# Changing a minibinder against a predicted PAD1/JAB1 protease

The starting design is a 94-residue minibinder that lays its fourth helix across its target, a predicted bacterial metal-dependent protease of the PAD1/JAB1 superfamily. Every structure and outcome here is computed, and none comes from a binding measurement.

Target sequence: MHIPIALRQEILTHLDACLPQEGCGLLGGKEDRCERFLAIPNELHSPNGFRMDAQAQLQAFLQMEDLGLDLLAFFHSHPRGPQVPSATDVAEFAYPGVVSLICVPDNKNWIVRGFDIRSDQVMEISLIWEK

Starting design: MKNLEKLKNFDKEKFKKYKKRQVKKLEKEIKKFDSKSEFIQYILKQVKNLSRIPAKSIADLAKFQQAKFSIKRHLKGYDKEVKEKLEEILFEDY

Backbone model:
């Protein structure tokens, strides 16, 4: 999956502003290239879990439809790790073909990993940061 | 789904009717194709999962829309006519 560096920065700026709570959102795009970052409020206000605000999520889907974008990824942070999907993430966000991005702060930087979550299998996928 | 953007009162019956119509149209269209195809069997399973999403809350509607985007991702690389027909149904007006 291809992610422009400018878009990576938008995602991480949002997630950093949410600390110490989990931040979340959506990535829209075409083919395998992300084009739009859509921040979604975390209803739980929690460092240990997230639940996207449903009204904001629906507004984001309408926006993607109006722009002719596909849903390419969800993203959320794990402020205290781990760098992999939790059991809850697997149970609730198994949407094959839609990548789950897990973002973890690490010494003033961020680690970003992408996963294709299926009902009983998690596969890490390659992220390509484009200029 | 444009008319849902600012709902304060979730219309449970409207969503229930929309979901039923969507699932029925998708199943009818998909059944025109080879039922032994691994791809067709997978898509039928995803459409059945759409029917199982409750119609009780705005969160259920968000899950329903999300599942439709996931189905759309699986249509890429398939026959263009089939993809366009299924996408037309998936994203028809509420």

At one end of that helix, binder Ile58, Leu61, Ala62 and Gln65 gather around Leu58 on a target helix. In the middle, binder Gln66 and Phe69 meet target Phe61. Farther along, binder Ser70, Arg73 and His74 hydrogen-bond to the backbone of the target loop at Pro96 and Gly97, while binder Lys72, Arg73 and Lys76 form salt bridges with target aspartates.

Each mutant is compared with the parent, the best design so far. All changes are in the binder.

## Leu61 to Ala

What happens when Leu61 shrinks to Ala?

Prediction: Binding is expected to stay about the same, and the parent is kept. Alanine still touches target Leu58, as leucine does, so the rest of the leucine side chain seems to contribute little.

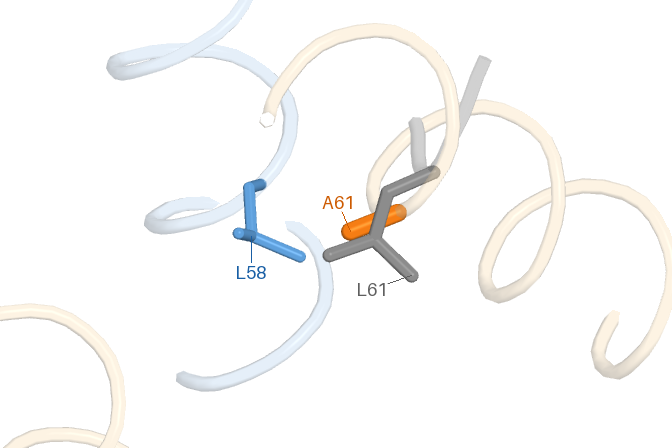
Leu61 to Ala beside target Leu58, with the old side chain gray, the new one orange and target residues blue. Dashes in these pictures mark polar contacts in a single prediction; the text counts only contacts that most of the models share.

## Leu7 to Ile and Ala67 to Ser

How does the design fare with Leu7 changed to Ile and Ala67 to Ser?

Prediction: The mutant is superior by the score and becomes the parent. Leu7, in the binder's first helix, only grazes target Gln55, whereas Ile7 rests against target Leu58 and Leu62. Binder residue 67 scarcely reaches target Tyr95 in either form. The added hydrophobic packing is a plausible cause, though neither change is tested alone.

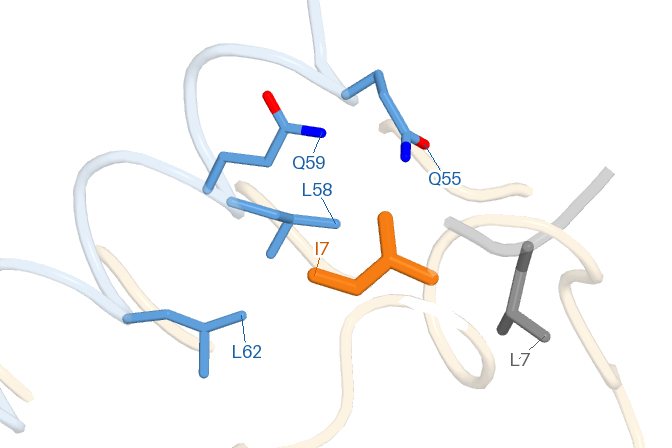
Leu7 to Ile with target Gln55, Leu58, Gln59 and Leu62.

## Ala59 to Leu

What comes of enlarging Ala59 to Leu?

Prediction: The change is expected to hurt and is dropped. Leucine packs against target Ala54, which alanine only brushes, but binder Ala62 loses that same partner and binder Gln65 loses target Leu58. Despite new contacts farther along, the extra bulk may disturb how the helix sits.

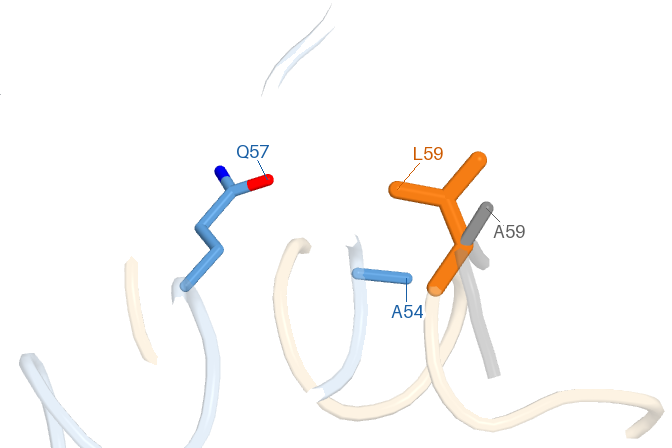
Ala59 to Leu near target Ala54 and Gln57.

## Leu61 to Gln and Phe69 to Arg

Suppose Leu61 becomes Gln and Phe69 becomes Arg: what follows?

Prediction: This is a large predicted loss, with no reliable placement of the binder, and the parent stays. In the parent, binder Leu61 touches target Leu58, and binder Phe69 lies against target Phe61, Met64 and Leu71. Putting a charge on that hydrophobic patch is the likelier problem, since position 61 tolerates alanine, but the pair does not separate the two effects.

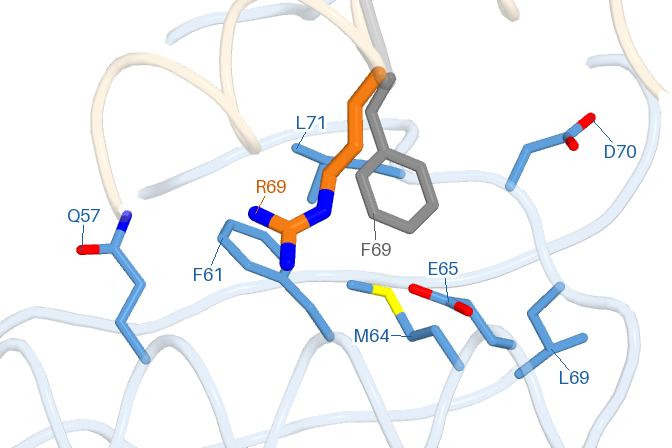
Phe69 to Arg, overlaid on the parent's pose, near target Phe61, Met64 and Leu71.

## Ala62 to Phe

What is the effect of changing Ala62 to Phe?

Prediction: The calculation strongly disfavors it and finds no convincing pose, so it is discarded. Binder Ala62 sits close against target Ala54 and Leu58. A methyl group fits where the two helices meet, and a phenyl ring probably has no room.

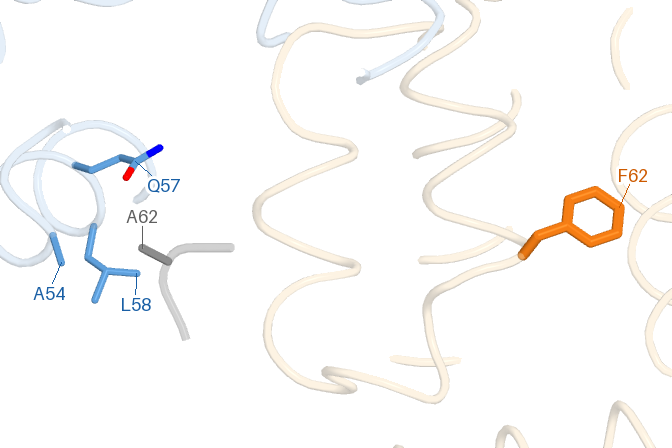
Ala62 to Phe, overlaid on the parent's pose, with target Ala54, Gln57 and Leu58.

## Leu61 to Met

How does Leu61 to Met compare with the parent?

Prediction: The two are about level by the score, and leucine stays. Flexible, nonpolar methionine keeps the contact with target Leu58 and finds no new partner, which fits a permissive position.

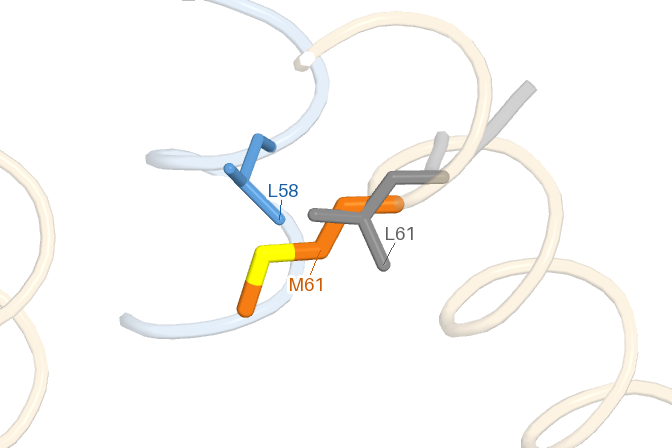
Leu61 to Met beside target Leu58.

## Leu61 to Tyr and Gln65 to Lys

What if Leu61 becomes Tyr while Gln65 becomes Lys?

Prediction: There is no clear predicted gain or loss, so the parent remains. Tyrosine, like leucine, touches target Leu58. Lysine preserves glutamine's packing on target Leu58 and Phe61 and adds a salt bridge to target Glu65. An exposed ion pair often yields little because water competes for both charges, though the two changes could also offset each other.

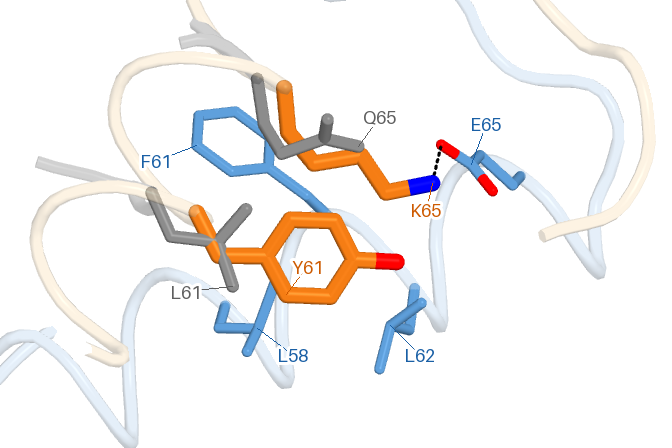
Leu61 to Tyr and Gln65 to Lys with target Leu58, Phe61, Leu62 and Glu65.

## His74 to Asn

Where does His74 to Asn leave the design?

Prediction: It is predicted to boost binding and is carried forward. In the parent, histidine leans on target Pro96 but lacks the backbone hydrogen bond seen in the starting design. Asparagine keeps the packing and makes that bond. Its compact amide may be better placed to donate to the proline's carbonyl oxygen.

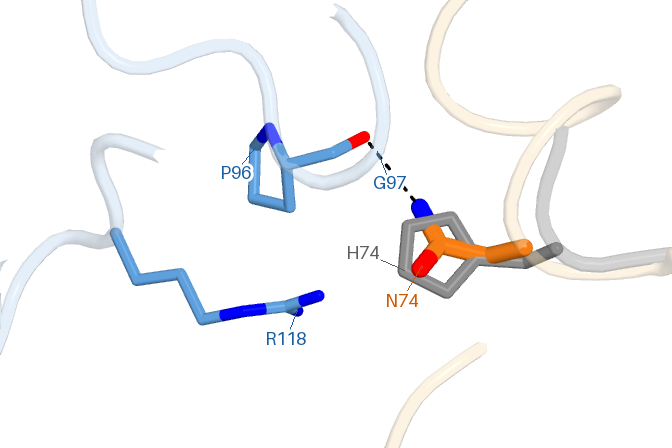
His74 to Asn near target Pro96, Gly97 and Arg118.

## Asn3 to Leu and Phe69 to Val

What results from pairing Asn3 to Leu with Phe69 to Val?

Prediction: The mutant is far inferior by the score and is set aside. Binder Leu3 packs on target Leu62, which asparagine hardly reaches. Binder Val69 still touches target Phe61 and Leu71, but binder Ala62 and Gln65 lose contacts with the target helix. Valine may cover the patch less fully than the ring does, although the change at position 3 could share the blame.

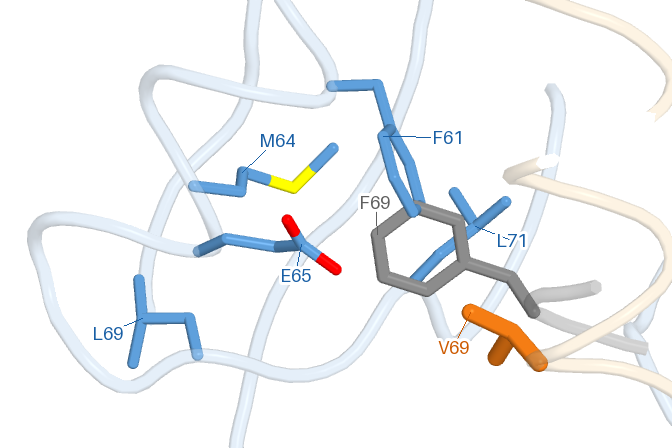
Phe69 to Val among target Phe61, Met64, Glu65, Leu69 and Leu71.

## Ser70 to Lys

How does the interface respond to Ser70 to Lys?

Prediction: The change is predicted to diminish binding and is not kept. Serine touches target Tyr95 and hydrogen-bonds to the backbone of target Pro96, while lysine retains only the tyrosine contact. Binder Arg73 also loses its salt bridge to target Asp70. The lost bond may go uncompensated, and a new positive charge near the arginine could add to the cost.

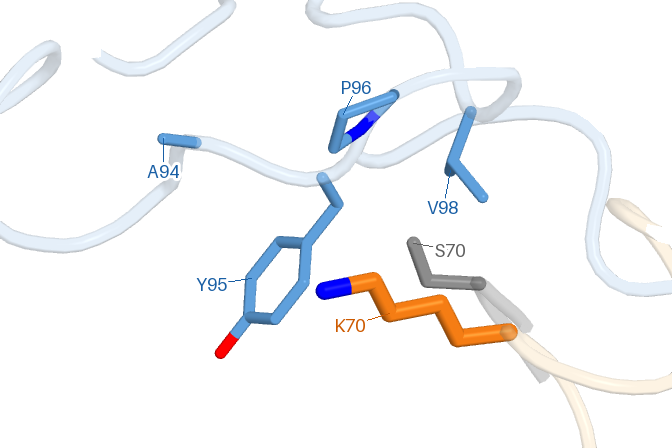
Ser70 to Lys beside target Ala94, Tyr95, Pro96 and Val98.

## Lys2 to Glu and Gln66 to Val

What do Lys2 to Glu and Gln66 to Val do together?

Prediction: They are expected to hurt badly, and the parent is retained. Binder residue 2 has no consistent target partner either way. Binder Gln66 hydrogen-bonds to target Gln57 and packs against target Phe61, Leu71 and Tyr95, but valine holds none of these, and the binder shifts position. This points to the loss of glutamine's reach and polar tip, without isolating it.

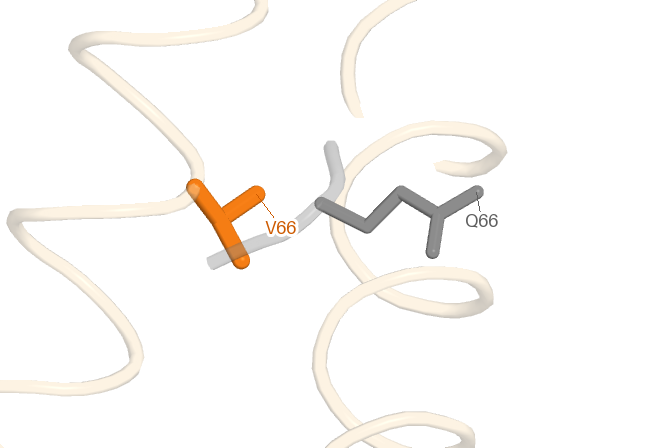
Gln66 to Val, with the old binder overlaid on the new pose and no target residue near enough to draw.

## Gln65 to Val

What happens if Gln65 alone changes to Val?

Prediction: A steep predicted loss leaves no dependable pose, and glutamine stays. Binder Gln65 lies along target Leu58 and Phe61, as lysine does in the earlier mutant. Both are long, unbranched near the backbone and comfortable in helices. Short, beta-branched valine may fail to span this surface or may weaken the helix.

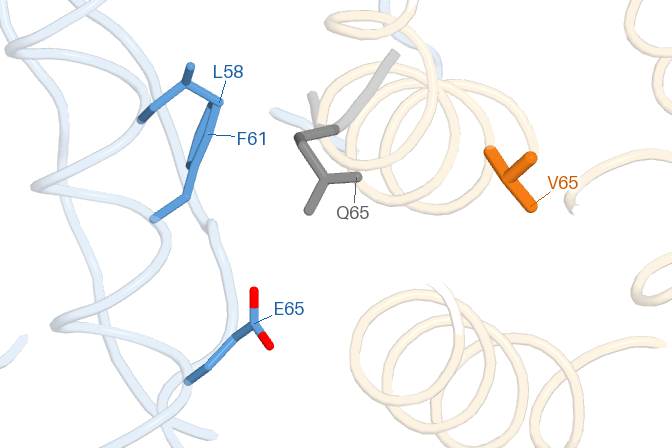
Gln65 to Val, overlaid on the parent's pose, with target Leu58, Phe61 and Glu65.

## Tyr42 to Phe and Leu61 to Trp

How does a mutant with Tyr42 to Phe and Leu61 to Trp perform?

Prediction: It is favored by the calculation and becomes the parent. In the binder's third helix, residue 42 trades a hydrogen bond with target Arg118 for packing on target Pro96. Binder Trp61 covers target Leu62 as well as Leu58, a reach that leucine, alanine, methionine and tyrosine do not show. Broader nonpolar contact at either site could explain the predicted gain.

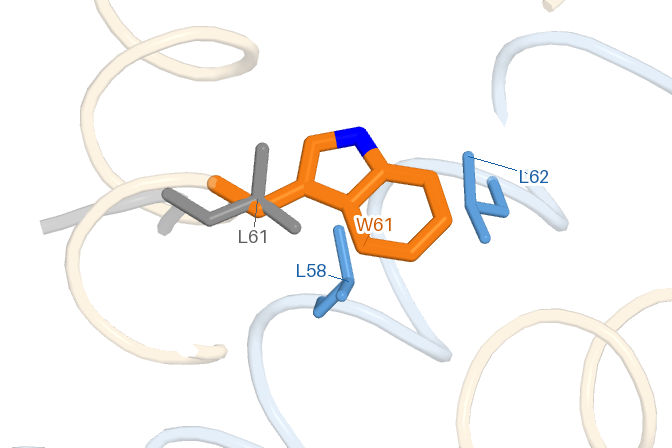
Leu61 to Trp with target Leu58 and Leu62.

## Arg73 to Tyr

What follows from changing Arg73 to Tyr?

Prediction: Binding is expected to suffer greatly, no trustworthy pose emerges, and the change is rejected. Binder Arg73 forms salt bridges with target Asp32 and Asp70, hydrogen-bonds to the backbone of target Glu31 and Gly97, and packs against target Leu72. Tyrosine lacks the charge and the spread of hydrogen-bond donors that this acidic site appears to need.

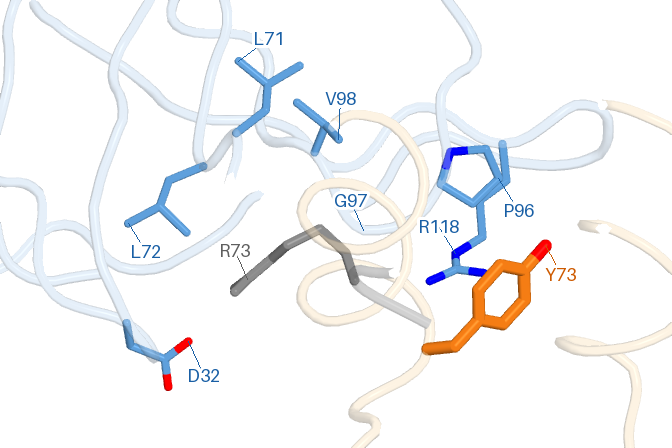
Arg73 to Tyr, overlaid on the parent's pose, near target Asp32, Leu72 and Gly97.

## Ser70 to Leu

And what of Ser70 to Leu?

Prediction: The calculation shows no real preference, so serine is kept. Like lysine, leucine gives up the hydrogen bond to target Pro96 and still touches target Tyr95. It also reaches target Val98 and brings no charge, so nonpolar packing may repay the lost bond.

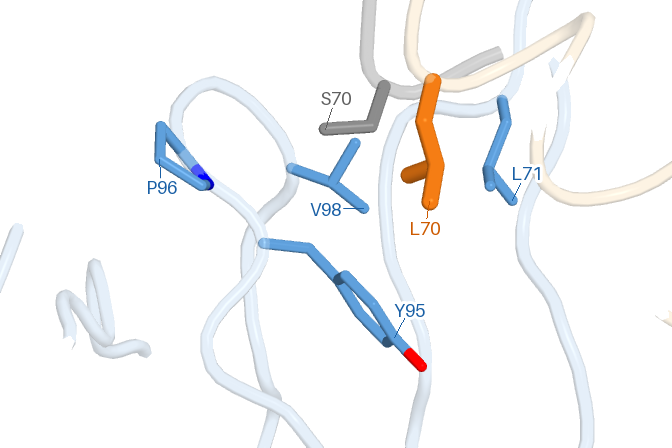
Ser70 to Leu with target Leu71, Tyr95, Pro96 and Val98.

## Asn74 to Asp and Phe91 to Ala

What is the outcome of Asn74 to Asp combined with Phe91 to Ala?

Prediction: The pair is heavily disfavored by the calculation, gives no credible pose and is dropped. Charged aspartate cannot donate the hydrogen bond that binder Asn74 offers to the backbone of target Pro96. Alanine removes the ring, in the binder's fifth helix, that rests on target Glu65. Either change could be responsible.

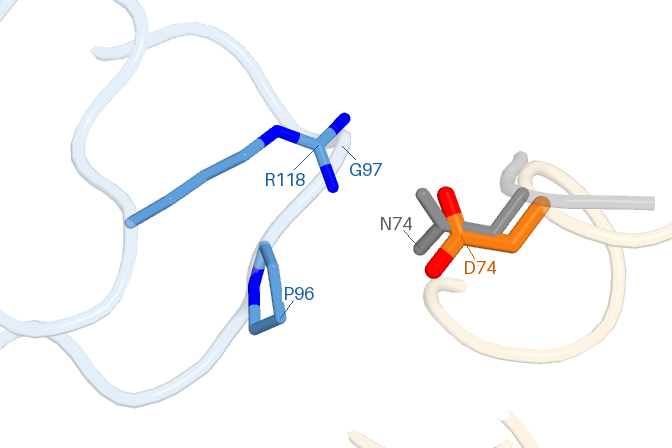
Asn74 to Asp near target Pro96, Gly97 and Arg118.

## The resulting design

The best design carries Leu7 to Ile, Tyr42 to Phe, Leu61 to Trp, Ala67 to Ser and His74 to Asn. It is far superior to the start by the score, and its interface is predicted with confidence.

Final design: MKNLEKIKNFDKEKFKKYKKRQVKKLEKEIKKFDSKSEFIQFILKQVKNLSRIPAKSIADWAKFQQSKFSIKRNLKGYDKEVKEKLEEILFEDY

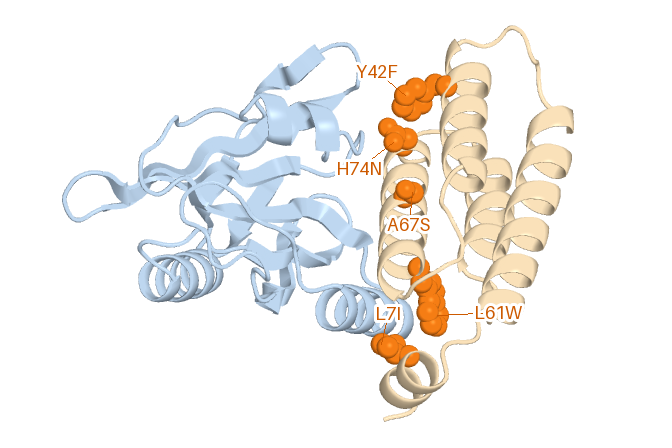
The final complex, with the target pale blue, the binder pale orange and side chains that differ from the start as orange spheres.

## What this target wants

The predictions favor nonpolar cover over target Leu58 and Leu62, supplied here by binder Ile7 and Trp61, and over target Pro96, supplied by binder Phe42. Each comes from a paired change, so its own share is uncertain. Along the fourth helix, they favor small residues at binder positions 59 and 62 and a long side chain at 65. Paired changes also suggest keeping binder Gln66 between the target's helix and loop, and binder Phe69 on the patch around target Phe61.

At the target's loops, the predictions favor binder Arg73 for its charge and hydrogen bonds, and a neutral donor such as Asn74 for the backbone of target Pro96. Binder position 70 accepts serine or leucine. The changes to avoid are bulk at binder 59 or 62, valine at 65, lysine at 70 and tyrosine at 73, and, less certainly, valine at 66 or 69, arginine at 69 and aspartate at 74.